Scientist: A helix glutamate sits beside a largely hydrophobic patch on this bacterial transposase, and an antibody Fv is modelled across both.

Target: MIALPSGVRIYLVAGVTDMRKGFDGLAALVQQALAKNAFSGQLFVFRGRRGDRIKVLWWDGQGLCLYAKRLERGRFIWPQVREGAVHLTAAQLSMLLEGIDWRLPQRTFDPQCAA

Starting design: VH: DVQLQESGPSLVKPSQTLSLTCSVTGDSITSDYWSWIRKFPGNRLEYMGYVSYYGDAYYNPSLKSRISITRDTSKNQYYLDLNSVTTEDTATYYCANLPLDYWGQGTLVTVSA VL: DIVLTQSPATLSVTPGNSVSLSCRASQSLIFLLHWYQQKSHESPRLLIKYINELDSGIPSRFSGSGSGTDFTLSINSVETEDFGMYFCQQSLERPRTFGGGTKLEIK

Co-folded model of the target and the binder:
């Protein structure tokens, strides 16, 4: 059962992703490397080699969507990455994208993903 | 429950520094980021900046070097200093946590000769 | 800075009728768009976070929708306590920004 956004899961993909990949390349990575469905409506977050680039891929029901951001100065503050993918809360994604240190005590790592 | 209370002068003269205090009760200020927001006459809201739980701060570029946000963990308070104010800084000032789900009641500060 | 444009600026409504308030962003917000209510002499109150997630204690007559750059706050069967200002707010990029507001007033 899918419920947006309270049911939407956000995955930070482990490791570094080639930021030249577009819609099809990132979707293939989700399906082939993570064994997840790129068209499920879940969000997939990718980090670049230097840490100054981020991409977010999701299916919105009509199309595959891609958000890309490059910091002109500095780097994003990335969470410690495990194998496969790491769950993020919506608040953690917001703080990551804003360049805020999301490593707040307890609240930042609260696993509030819907079951 | 977390509660926030702004305090400070309601009248400040042009060119002076506007200084406000936010007192936080119900939680330690080291458990969140803490924000200042202001509302101008005409209902425009401006996010001014925050102080992190480590004591580092972020400031809205629109305020340039005029703004300072600091904290005192022993008093469980954080502060706004806005330098060189003009009548355009007349606004209601709010403290809030970073997610903006806890707000103080607001304090009107008038900048007038 | 991300600009949020709210329309209309003022919306007059008879209690019992339904309304929709618009917020348009200058760039995609993904889902990082929130709605606040502010009544006279009160501080802002969070209504809806992440487009459509009602905050705790908010009546179910409030709902949010939209995606990308276009977002809507809907109030089904407006009640007298609903009159006041409504602001959208984005948390995608800093500085966080608010819309100019919509005043909901009695017709």

How do they meet?

Colleague: That glutamate, E98, forms a salt bridge with VL R96. VL F31 lies against I10, L43, A90 and L93, while VH tyrosines cover the loop from I100 to P105. Numbering is sequential along each chain, and residues without VH or VL belong to the target. However believable, all structures and outcomes here are computed, not measured.

Scientist: Call the running best the reference, beginning with this design. What does VH Y33K + VL I30L + VL L32Y do?

Colleague: It is predicted to bind far worse. VH Y33 originally touches I100 and L104 and hydrogen-bonds to the D101 backbone. Lysine may replace that ring poorly, but no reliable pose emerges to assign blame.

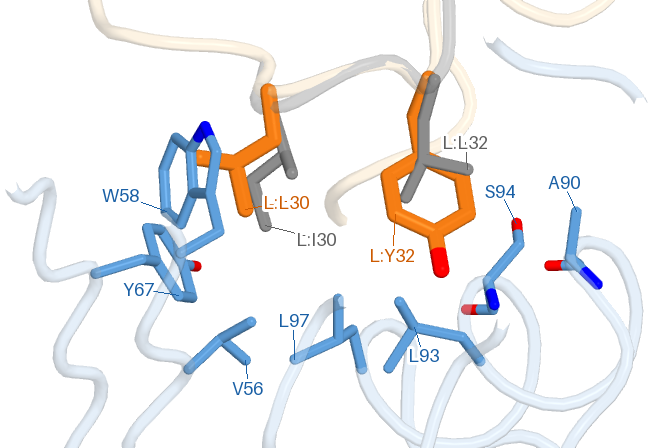
VL I30L + VL L32Y overlaid on the earlier pose near W58, Y67 and S94, with old side chains gray, new ones orange and target residues blue. Throughout, dashed lines are the polar contacts of just the one model drawn; the text goes by what most predictions agree on, which may be fewer bonds.

Scientist: And VH P99F + VL S91T?

Colleague: The modelled interaction gets stronger, making this the reference. In CDR-H3, phenylalanine reaches A91 and M95, where proline has no lasting contact. VL T91 keeps serine's hydrogen bonds to S94. Added hydrophobic burial plausibly helps, though neither swap is isolated.

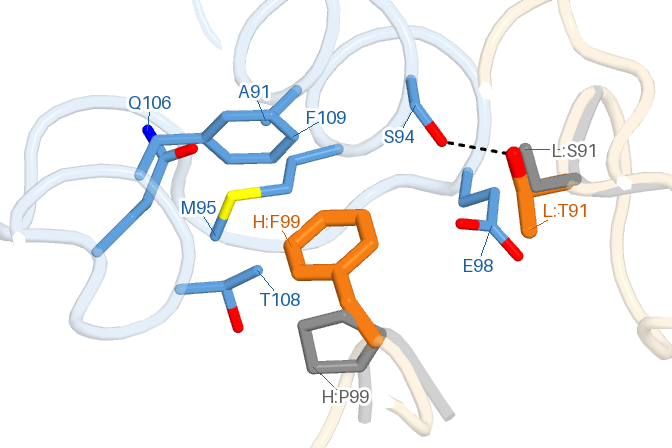
VH P99F + VL S91T beside A91, S94 and M95.

Scientist: What about VH F99L + VL F31D + VL R94Y?

Colleague: Expected affinity drops sharply, and the complex cannot be placed reliably. Aspartate brings charge to the greasy patch around I10 and L43, probably at a cost, while tyrosine replaces an arginine bonded to the E98 backbone.

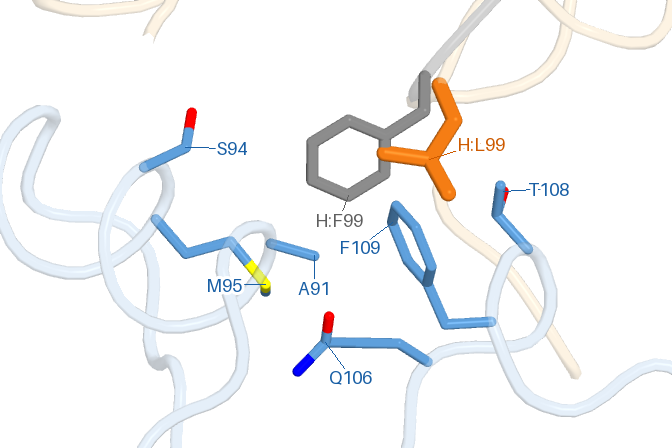
VH F99L superimposed on the earlier pose near A91 and M95.

Scientist: VH Y54R + VH F99A + VL L32A?

Colleague: That design is predicted to bind worse. VH R54 loses tyrosine's contact with L104, VH A99 gives up A91 and M95, and VL A32 only grazes S94. The alanines seem too short to cover the helix.

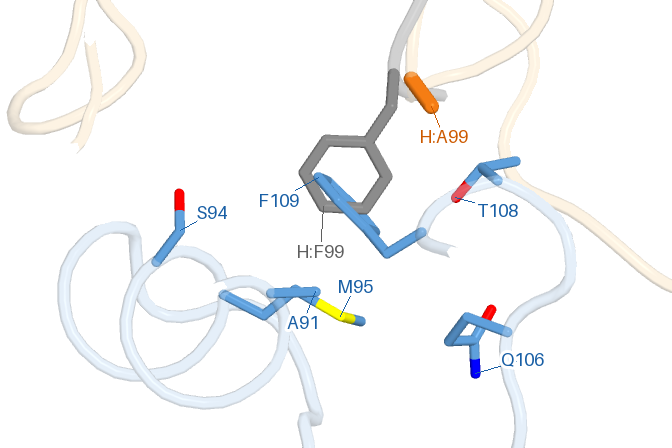
VH F99A near A91, M95 and T108.

Scientist: At those same positions, VH Y54S + VH F99G + VL L32F?

Colleague: The modelled interaction gets much weaker. The rings contacting L104, A91 and M95 are gone, which may matter, but there is no trustworthy structure to inspect.

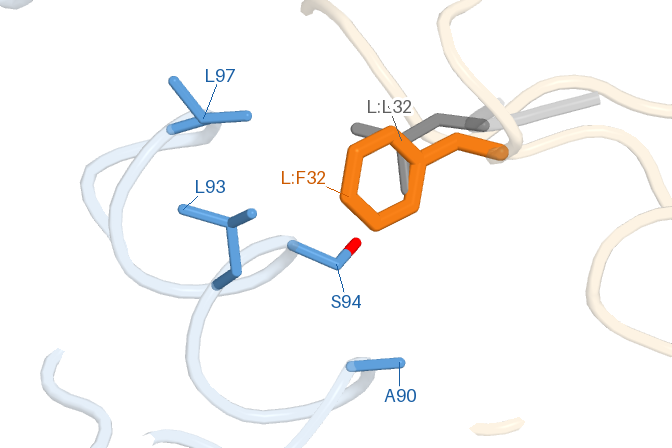
VL L32F beside L93, S94 and L97.

Scientist: How does VH Y50G + VL F31L + VL L32K fare?

Colleague: It is expected to reduce affinity greatly, again without a dependable pose. The swaps remove aromatic cover from I100 and the I10 patch and introduce charge beside S94; any could contribute.

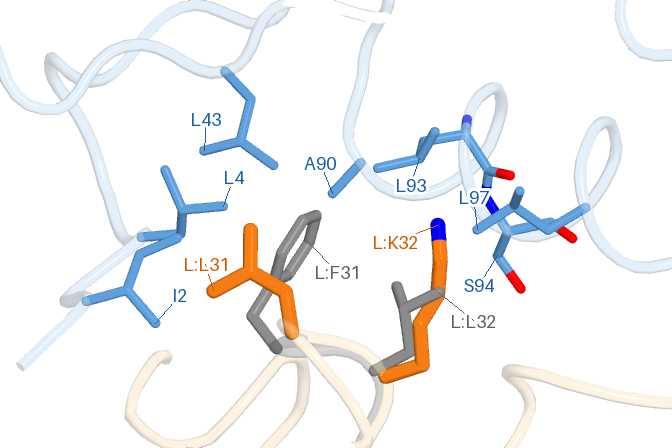
VL F31L + VL L32K overlaid on the earlier pose near L43, L93 and S94.

Scientist: And VL I30L + VL L32V + VL L92F?

Colleague: Predicted binding is worse. VL L30 keeps W58 but trades V56 and Y67 for L43, while the other two retain their partners. VL Y50 also loses its hydrogen bond to the A91 backbone. Shape apparently matters even among hydrophobic residues.

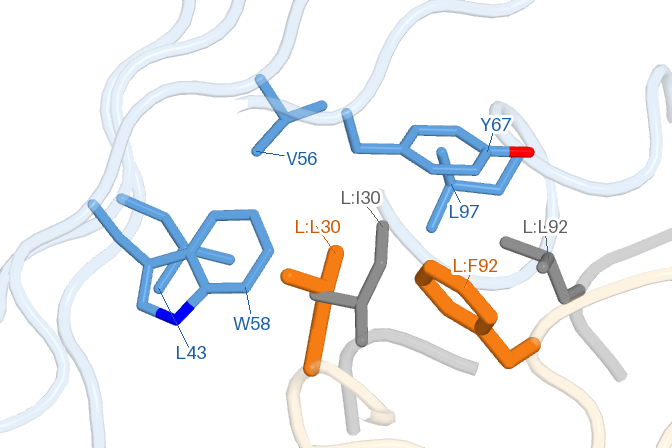
VL I30L + VL L92F around L43, W58, Y67 and L97.

Scientist: What comes of VH D32N + VH Y54R + VH L100F?

Colleague: This is expected to enhance affinity and becomes the reference. The contacts hardly explain why: VH N32 brushes Q106, VH R54 leaves L104 and skims D101, and VH F100, like the leucine, has no steady partner. Elsewhere, VH Y102 gains T108.

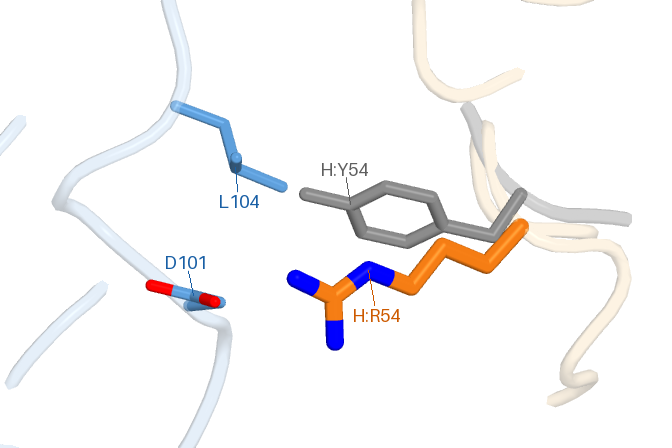
VH Y54R near D101 and L104.

Scientist: VL L32F by itself?

Colleague: The modelled interaction gets weaker. The ring adds L93 and L97 to leucine's S94 contact, but VL F31 loses I10, and VH D101 and VH Y102 stop packing against T108. The extra bulk may unsettle this fit.

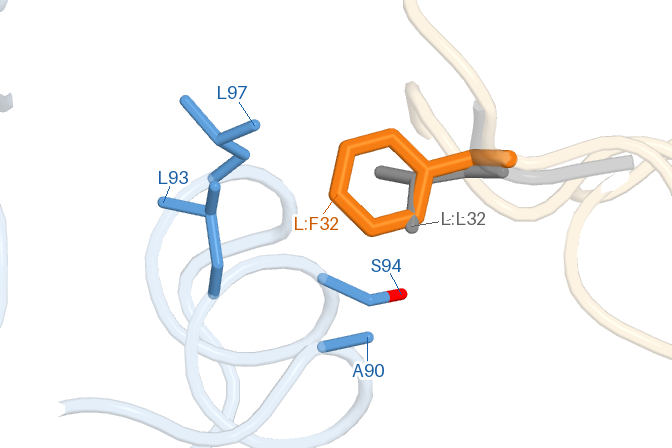
VL L32F against L93, S94 and L97.

Scientist: What does VL R96K do?

Colleague: It is predicted to bind far worse. Lysine keeps the E98 salt bridge but loses arginine's packing against that residue. The flat guanidinium group may suit this pose better, though that is little to explain so large a drop.

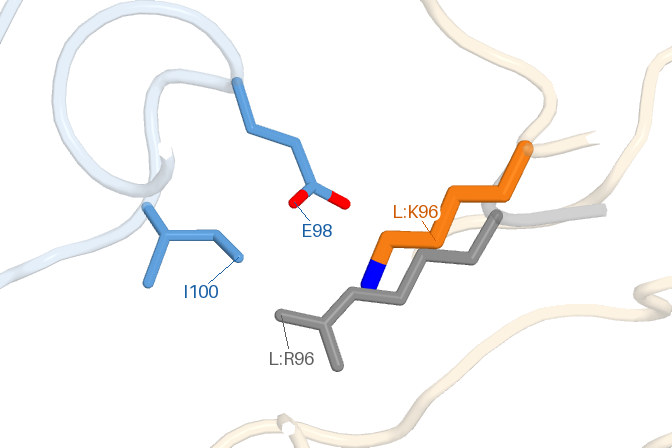
VL R96K near E98 and I100.

Scientist: And VH D101F + VL L32F + VL D55E?

Colleague: This design is predicted to bind better and takes over as the reference. The pose shifts: VH F101 abandons aspartate's hydrogen bond to T108, VL F32 spans L93, S94 and L97, and VL E55 gains a salt bridge to R107 as VH D27 loses one. VH F99 now reaches I100. Since VL L32F alone is unfavorable, the accompanying swaps probably matter.

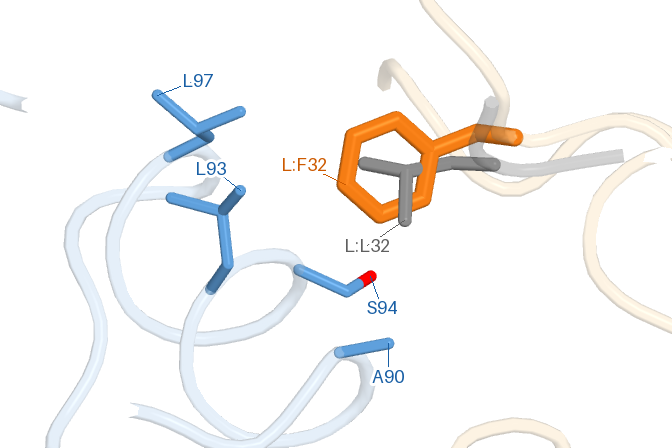
VL L32F alongside A90, L93, S94 and L97.

Scientist: How about VH F99L + VH F100L?

Colleague: Together they are expected to reduce affinity steeply. In the reference, VH F99 covers S94, M95 and I100, and VH F100 meets A91, M95 and P105 through R107. The binder moves, leaving VH L99 on A91 and F109 and VH L100 without stable contact. The rings appear to bridge helix and loop better.

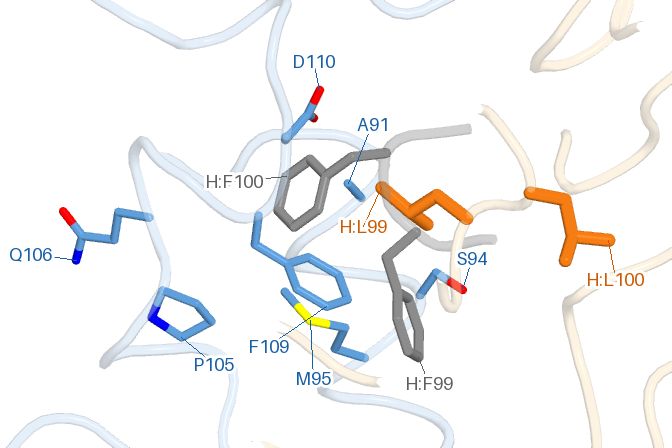
VH F99L + VH F100L among A91, M95, P105 and F109.

Scientist: VH F99Y + VL Y50W + VL R96P?

Colleague: The modelled interaction gets far weaker. VH Y99 adds a hydrogen bond to E98 and VL W50 adds contact with A91, but proline forfeits arginine's bonds to S94 and E98. VL R94 loses its E98 salt bridge too. Leaving that charge unpaired likely outweighs the gains.

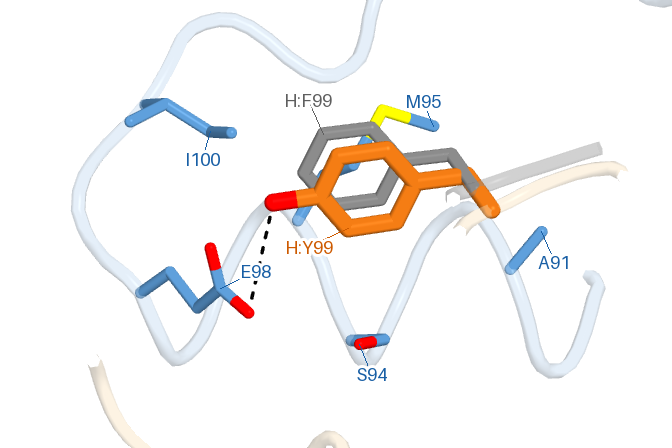
VH F99Y near M95, E98 and I100.

Scientist: What does VL R96K do on the present reference?

Colleague: Here it is predicted to bind better, so it is carried forward. Lysine keeps the E98 salt bridge and drops the S94 hydrogen bond, while VH F99 gains contact with E98. Perhaps the slimmer side chain makes room in the shifted pose, which would explain why the same swap gives opposite results.

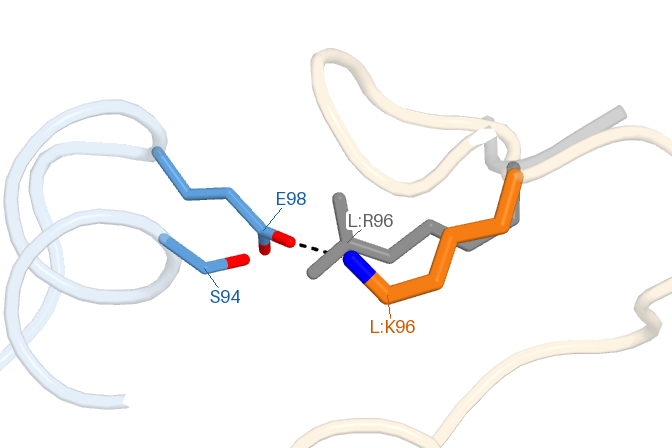
VL R96K beside S94 and E98.

Scientist: And VH F99L alone?

Colleague: Predicted binding is much worse. Leucine holds M95 and picks up A91 but loses S94, E98 and I100. The pose moves, and VH Y33 and VH Y53 lose their hydrogen bonds to target D101. This isolated swap suggests that the ring positions the neighboring loops too.

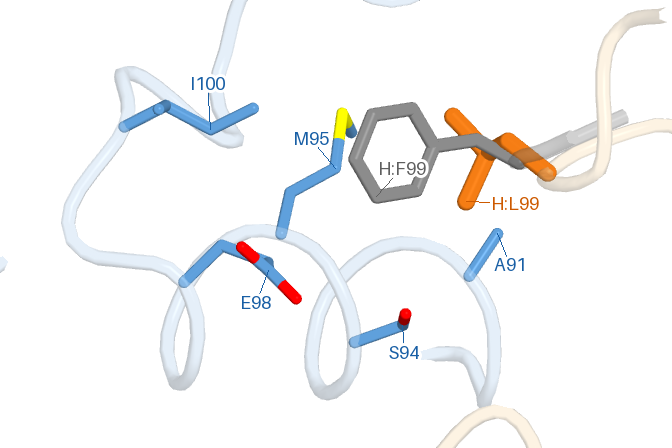
VH F99L among A91, M95, E98 and I100.

Scientist: What about VL F32L + VL L92I?

Colleague: Expected affinity is essentially unchanged, and the reference stays. VL L32 gives up L93 and L97, while VL I92 keeps Y67 and picks up L97, possibly compensating.

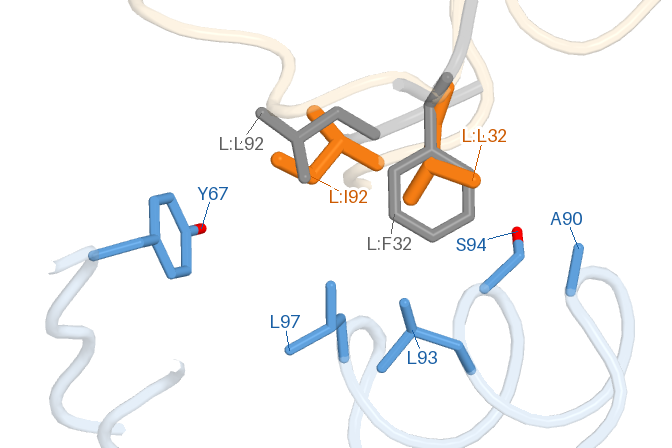
VL F32L + VL L92I near Y67, L93 and L97.

Scientist: And VH F99L + VL F31Y + VL K96S?

Colleague: That is predicted to bind far worse, with no credible pose. Besides the leucine, already costly alone, it removes a charge partner of E98 and brings a hydroxyl to the hydrophobic I10 patch. Their separate effects are unknown.

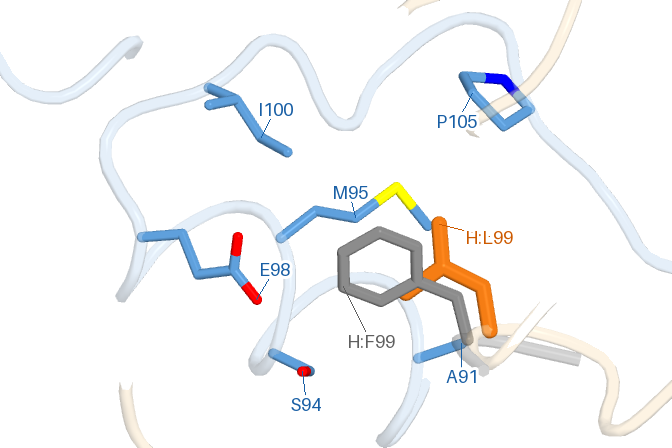
VH F99L superimposed on the earlier pose near M95, E98 and I100.

Scientist: Which design is best overall?

Colleague: The one carrying VH D32N + Y54R + P99F + L100F + D101F and VL L32F + D55E + S91T + R96K. It is predicted to bind far better than the start, with a confidently modelled interface.

Final design: VH: DVQLQESGPSLVKPSQTLSLTCSVTGDSITSNYWSWIRKFPGNRLEYMGYVSYRGDAYYNPSLKSRISITRDTSKNQYYLDLNSVTTEDTATYYCANLFFFYWGQGTLVTVSA VL: DIVLTQSPATLSVTPGNSVSLSCRASQSLIFFLHWYQQKSHESPRLLIKYINELESGIPSRFSGSGSGTDFTLSINSVETEDFGMYFCQQTLERPKTFGGGTKLEIK

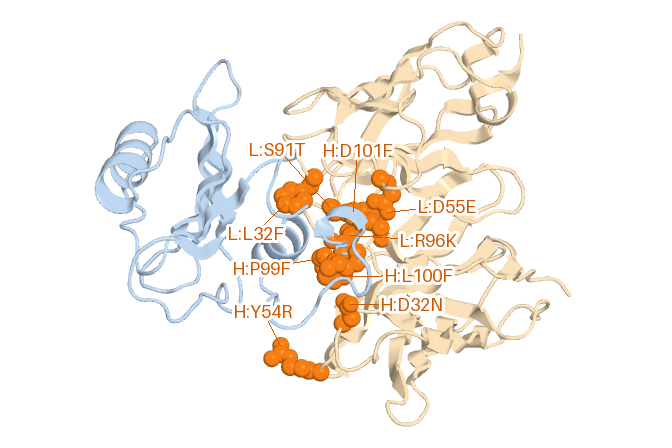
The whole final complex, with the target pale blue, the binder pale orange and side chains differing from the start as orange spheres.

Scientist: So what does this target want from a binder?

Colleague: The predictions favor aromatic cover over the helix and the following loop. Phenylalanine at VH 99 has the clearest support, with VH F100 beside it on M95, and VH Y33 and VH Y53 packing on the loop and hydrogen-bonding to target D101. They also favor keeping hydrophobic VL I30 against W58 and Y67, and VL F31 against I10 and L43, although those positions change only in combinations.

E98 appears to want positive partners at VL 94 and VL 96, with the choice of arginine or lysine at the latter depending on the pose. VL 32 accepts leucine or phenylalanine according to context. The predictions argue against shrinking the CDR-H3 rings that touch the target, putting polar groups into the hydrophobic patch, or leaving E98 without a countercharge.